# Tuning an antibody Fv against GK1166

The starting design is an antibody Fv that sets acidic loops against an arginine-rich face of GK1166, a putative regulatory protein from Geobacillus kaustophilus.

Target: MMMKFINIGYGNMVSAARIITIVSPDSAPIKRIIQDARESGKLVDATHGRRTRAVIIMDSDHVILSSVQPETVANRLYGSDDFSEEG

Starting design: VH: EVQLVQSGAEVKKPGESLKISCKGSGYTFTDYDIGWVRQMPGKGLEWMGDILPEEGDITYSEKFKVQVTISADKSISTAYLQWSSLKASDTAMYYCARTGGDDDKDLGDVLAYWGQGTLVTVSS VL: DIVMTQTPLSLSVTPGQPASISCRSSQSLENVLGNILLHWYLQKPGQSPQLLIYKVSNRFSGVPDRFSGSGSGTDFTLKISRVEAEDVGVYYCSQDVSTPDTFGQGTKVEIK

Folding the sequences together gives this model.
Amino acid sequence: MMMKFINIGYGNMVSAARIITIVSPDSAPIKRIIQDARESGKLVDATHGRRTRAVIIMDSDHVILSSVQPETVANRLYGSDDFSEEG
Amino acid sequence: EVQLVQSGAEVKKPGESLKISCKGSGYTFTDYDIGWVRQMPGKGLEWMGDILPEEGDITYSEKFKVQVTISADKSISTAYLQWSSLKASDTAMYYCARTGGDDDKDLGDVLAYWGQGTLVTVSS
Amino acid sequence: DIVMTQTPLSLSVTPGQPASISCRSSQSLENVLGNILLHWYLQKPGQSPQLLIYKVSNRFSGVPDRFSGSGSGTDFTLKISRVEAEDVGVYYCSQDVSTPDTFGQGTKVEIK
């Protein structure tokens, strides 16, 4: 099985196949999700202290904070996949 | 001794293209973001966008997204701000700034180190 | 966009006297990690902006201790305990909690 990982900033990698959603941190529902993840120990801060631009929700319920914006993460899913579907 | 050195002043006509530069030294260029800030004559500061050189990630203010292109060349530690077609309303001082400080996690995205500015004058 | 509103827009100060600048944000500047991302810059005449205070109250390296920042919620204050001639310029508050980064209109500080 081919395992695709994508860089979400500073060499931090996530499994592309296990991403549920990539969203902006700006809305109240997303801020609630982040807060809940922090309280349950499922928050992963991959920003290196920089501003959060993307919130990546994994099928494990881990919530990953990235300083790479959602569009860039999405572009990496298409551009780095050796088995990418025809777009 | 972090230094950001910007390219020199430009006098251009409407419709011309322009690419101004910001060369970073005294630090590892790819470890820090470079932001661009506009200051129109007699006005305040406007954030235009930034680039994470290692990641190639660019964030634009929506106001500037279609007006300029931000880029970087990691091999020469240089960030760029570029117009394909200048307008008279583009007349301004343009600053580049590097984020962070000696302890970059504490400072985050705050614009800690500034270039000297590049004056762009667009007139017929 | 988060609107940053400074008052006053202009301030004339007798040397050696205190000065106080207010900045109000249109919404919370608290990021998802609990940090409050409010910063202060000074642009001296003919110079580039320089960082003074980051995250409400932290002085940047080399900034004299006569500069102090405070505030909570959406209301923030920069204070200069004793204004000196070298403090002349335009002071800006800013936020970087939400894209785009935004600045206040600036407060021009002059010596009278």

Every structure and effect on binding here comes from a predictive model, and none is measured. H: and L: mark the binder's heavy and light chains, while target residues have no prefix. Numbering is sequential along each chain.

Salt bridges join H:D33 to R50, H:D50 to R53, H:E55 to R76, and both H:D109 and L:D101 to R51. CDR-H2 also reaches V68, Q69 and T72, while L:V32 and L:L33 in CDR-L1 rest against I34 and L65.

## CDR-H3 and CDR-L1

The first variant combines H:K105->E and L:L37->Q. The lysine only grazes G49, and the leucine has no consistent target contact. With both in place, the binder is predicted to outbind the starting design, so this becomes the parent sequence. H:E105 still just grazes G49, and L:Q37 stays off the target. The contacts don't explain the gain, and neither change can be credited alone.

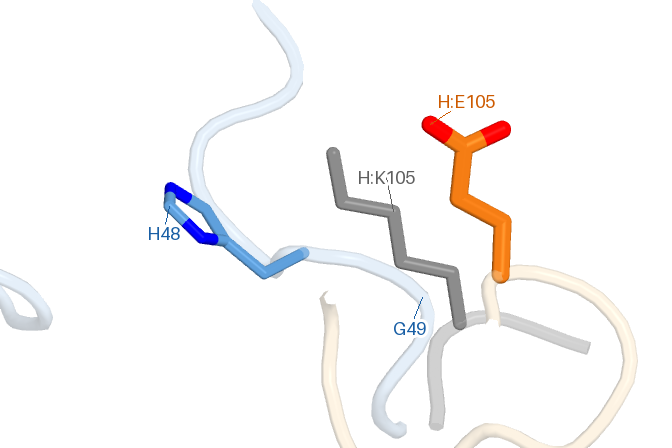
H:K105->E beside H48 and G49, with the old side chain in gray, the new one in orange and target residues in blue. Throughout, dashed lines are the polar contacts of just the one model drawn; the text goes by what most predictions agree on, which may be fewer bonds.

Next, L:N35->K changes a CDR-L1 residue with no lasting hold on the target. This variant is modelled as an equally effective binder, and the parent sequence stays. The lysine finds no partner either, which probably explains the tolerance. Elsewhere, H:D33 gains a hydrogen bond to Y10 and H:L52 meets V68, while L:L33 leaves L65.

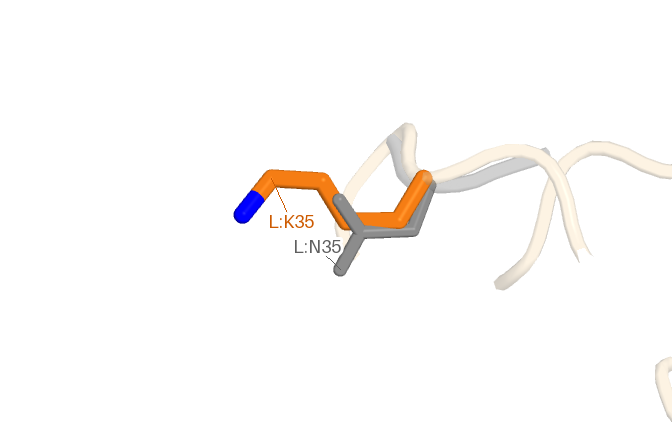
L:N35->K, with no target residue near enough to draw.

L:L33->D replaces a leucine that lies against L65 and hydrogen-bonds to R38 through its backbone. In the prediction it behaves like the parent sequence, and it is not kept. The aspartate only brushes R38 and D45, while the heavy chain adds contacts, including a salt bridge from H:D109 to R50. The leucine's contacts therefore seem dispensable, or at least easy to offset.

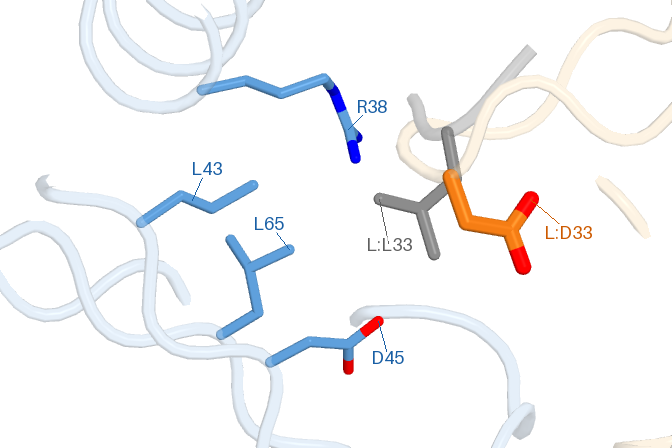
L:L33->D among R38, L43, D45 and L65.

## Heavy-chain loops along the arginines

H:T99->Y and H:D109->E come together in CDR-H3. The threonine skims R50, while the aspartate lies along R50 and R51, holding R51 by a salt bridge and a hydrogen bond to its backbone. With these in place, the modelled binder appears to match the parent sequence, which stands. H:Y99 now leans on R50. The longer H:E109 stays against both arginines and gains a backbone-to-backbone hydrogen bond with G49, but drops the polar links to R51. Gains and losses may cancel.

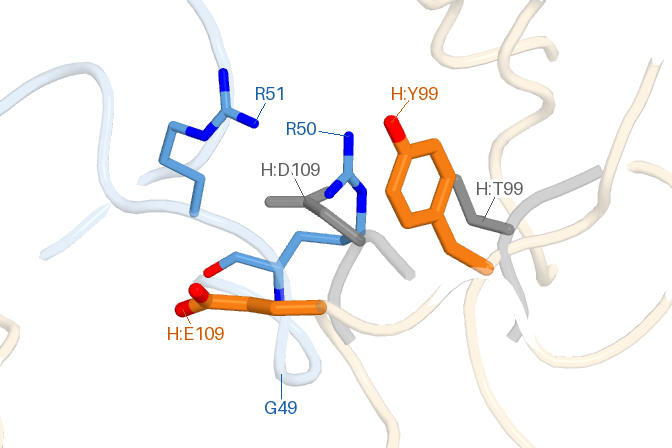
H:D109->E and H:T99->Y around G49, R50 and R51.

The next variant pairs H:E55->Q with L:L33->V. The CDR-H2 glutamate touches V68, forms a salt bridge with R76 and hydrogen-bonds to the Y10 backbone, and the leucine contacts L65 and R38. The result is predicted to bind equally well and is set aside. H:Q55 hydrogen-bonds to N7 and R76 and sits against G9 and V68, so neutral polar contacts may stand in for the charge pair. The shorter L:V33 loses L65 but keeps the backbone bond to R38.

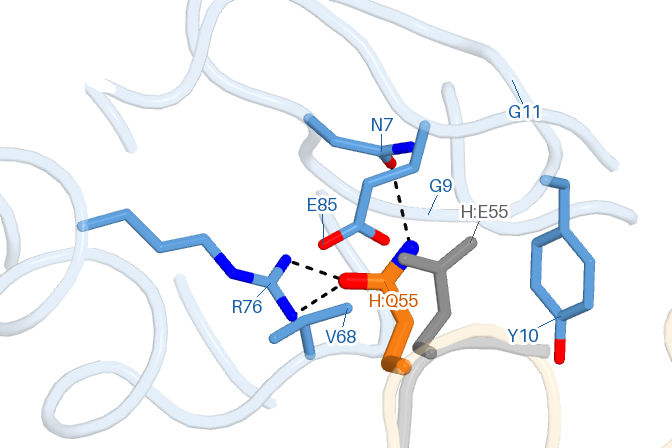
H:E55->Q with nearby target residues including N7, G9, Y10, V68 and R76.

H:T59->L removes a CDR-H2 hydroxyl where the threonine hydrogen-bonds to R53. In the model this is probably a compromised binder, and the change is dropped. The leucine settles against R51 instead, and H:E55 loses its hydrogen bonds to Y10 and R76, although new salt bridges form elsewhere. A small polar side chain may suit this charged neighbourhood better than a larger hydrophobic one.

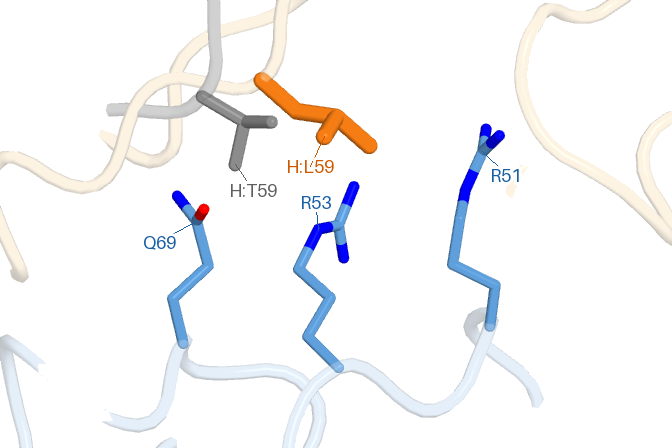
H:T59->L near R51, R53 and Q69.

H:D103->S and H:D106->N neutralize CDR-H3 aspartates that make no regular target contact. With both in place, the binder is expected to match the parent sequence, so neither is carried forward. The new residues also stay clear of the target. H:D33 gains a salt bridge to R53 as H:T59 loses its hydrogen bond there. Even against this basic surface, these unpaired negative charges seem to add little.

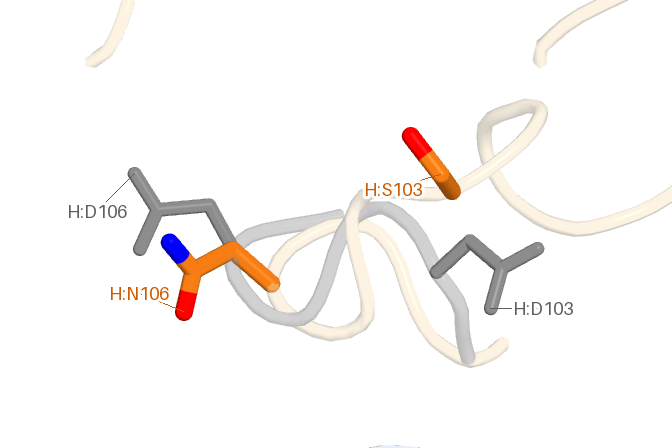
H:D103->S and H:D106->N, with no target residue within drawing range.

H:I58->T alters a CDR-H2 residue that hydrogen-bonds to Q69 through its backbone. This variant is a weaker binder by prediction and is discarded. The Q69 bond survives, but H:E55 loses its hydrogen bonds to Y10 and R76, and H:D33 switches from R50 to R53. The isoleucine side chain may help position the loop in a way that the smaller, more polar threonine cannot.

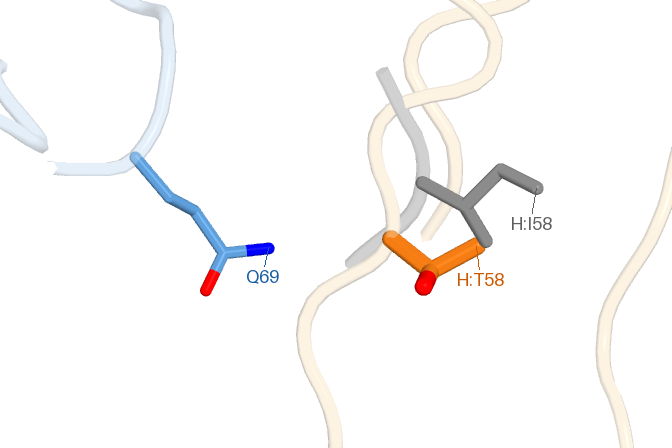
H:I58->T next to Q69.

## The flanks of CDR-H3 and CDR-H2

H:D102->S and H:D106->P both replace aspartates that have no steady partner on the target. The computed variant behaves as an equivalent binder, leaving the parent sequence as it is. H:S102 stays free, H:P106 just reaches G49, and the neighbouring H:L107 forms a backbone-to-backbone hydrogen bond with G49. Some contacts with R50 and R53 lapse, suggesting a rearrangement with no net benefit.

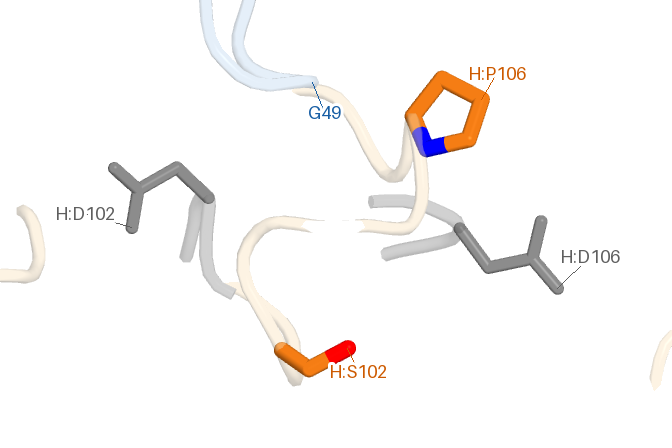
H:D102->S and H:D106->P near G49, with the old binder overlaid on the new pose.

H:P53->I and H:G56->S change CDR-H2 residues that likewise make no consistent target contact. With this pair in place, the binder is predicted to outbind the parent sequence by a large margin, and it becomes the new parent. Neither new residue engages the target. Instead, H:L52 now rests on S67 and V68, and H:E54 on Y10, while backbone hydrogen bonds from H:E55 to R76 and L:L33 to R38 disappear. Proline and glycine both have unusual backbone preferences, so replacing them plausibly reshapes the turn for a closer fit. Their separate contributions are unknown.

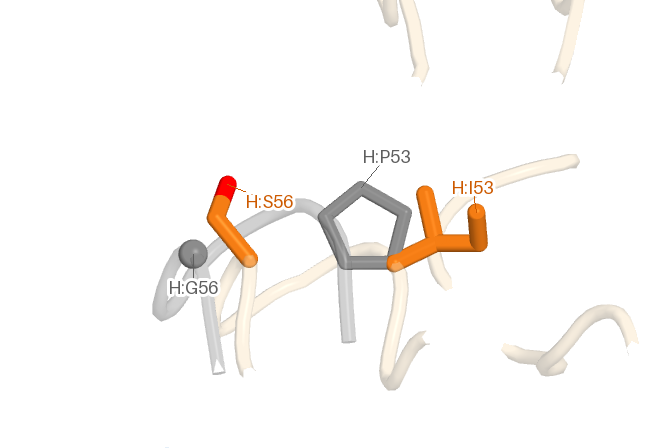
H:P53->I and H:G56->S, with no target residue close enough to show.

## CDR-L3 and the tip of CDR-H3

H:E105->V comes with L:S98->L. In this parent the glutamate has no stable contact, and the CDR-L3 serine lightly touches D26 and R51. The variant is computed to be just as effective a binder and is not retained. H:V105 stays off the target, while L:L98 lies against D26. A hydrophobic side chain probably gains little from meeting a charged one.

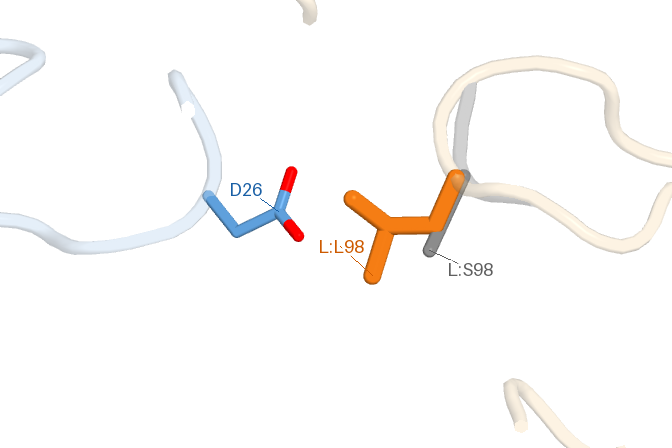
L:S98->L beside D26.

H:E105->I then changes that same unengaged glutamate alone. In the model it behaves as an equivalent binder, so the glutamate stays. The isoleucine does reach G49, and L:V32 picks up K31, but a contact with a loop glycine may bury too little surface to matter.

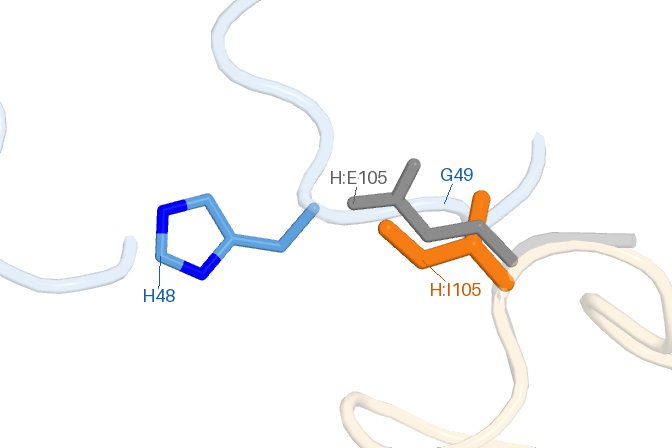
H:E105->I by H48 and G49.

L:V97->A trims a CDR-L3 side chain with no persistent target contact. With the alanine in place, the binder is predicted to slightly outbind the parent sequence, and the change is kept. L:A97 makes no contact itself, but L:V32 gains T52 and L:L33 recovers its backbone bond to R38, while L:D96 loses one to R51. The smaller residue may let the light-chain loops settle a little differently.

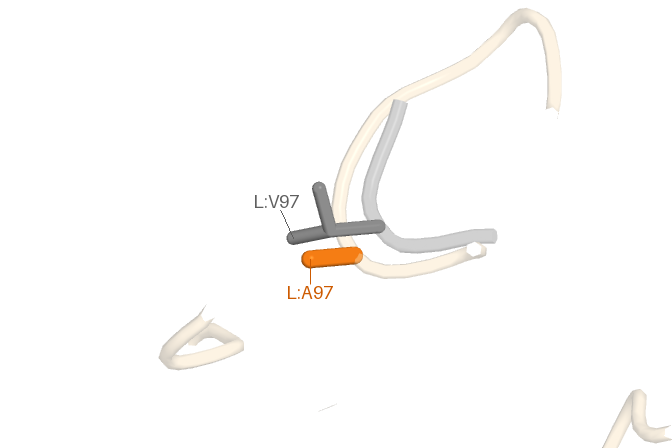
L:V97->A, with no target residue close enough to appear.

H:D102->G and H:E105->R act on residues that do reach the target in the current parent: the aspartate forms a salt bridge with R50, and the glutamate lies against H48 and G49. This variant is predicted to be an equally effective binder and is not adopted. H:G102 only grazes R50, H:R105 keeps the H48 and G49 contacts, and L:V32 loses T52. Apparently neither that salt bridge nor a negative charge at H:105 is essential.

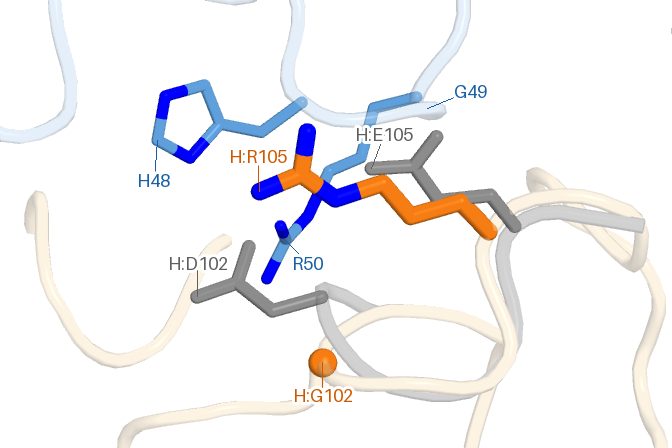
H:E105->R and H:D102->G alongside H48, G49 and R50.

## The whole interface

The best design carries H:P53->I, H:G56->S, H:K105->E, L:L37->Q and L:V97->A. It is predicted to bind far better than the starting design, with a confidently modelled interface.

Final design: VH: EVQLVQSGAEVKKPGESLKISCKGSGYTFTDYDIGWVRQMPGKGLEWMGDILIEESDITYSEKFKVQVTISADKSISTAYLQWSSLKASDTAMYYCARTGGDDDEDLGDVLAYWGQGTLVTVSS VL: DIVMTQTPLSLSVTPGQPASISCRSSQSLENVLGNIQLHWYLQKPGQSPQLLIYKVSNRFSGVPDRFSGSGSGTDFTLKISRVEAEDVGVYYCSQDASTPDTFGQGTKVEIK

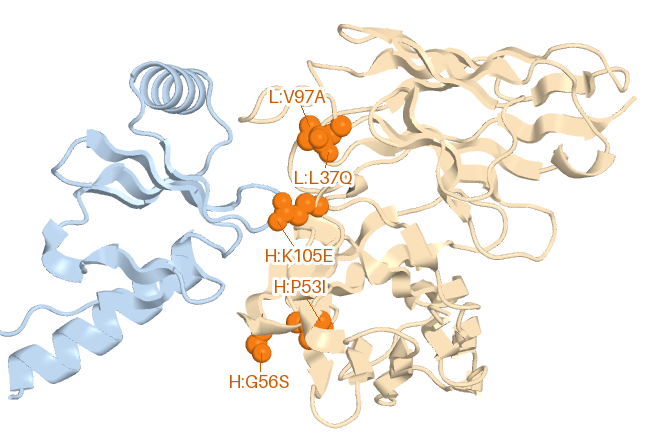
The final complex, with the target in pale blue, the binder in pale orange and side chains that differ from the start as orange spheres.

The predictions favor a binder that meets the target's arginines with well-placed acids: H:D33 at R50, H:D50 at R53, H:D109 and L:D101 at R51, and H:E55 at R76, where glutamine also seems tolerated. CDR-H2 supplies much of the close fit, with hydrophobic H:L52 on S67 and V68, H:E54 on Y10, and H:D57 hydrogen-bonding to Q69 and T72. L:V32 and L:L33 add a hydrophobic edge, though the leucine is replaceable.

The predicted gains all come from positions with little or no direct contact, above all H:I53 with H:S56, so loop shape deserves attention. The models favor keeping isoleucine at H:58 and probably the small, polar threonine at H:59, with a slight preference for alanine at L:97. They argue against threonine at H:58 and, less firmly, leucine at H:59, and show no reward for the further charge swaps or hydrophobic bulk tried at the tip of CDR-H3.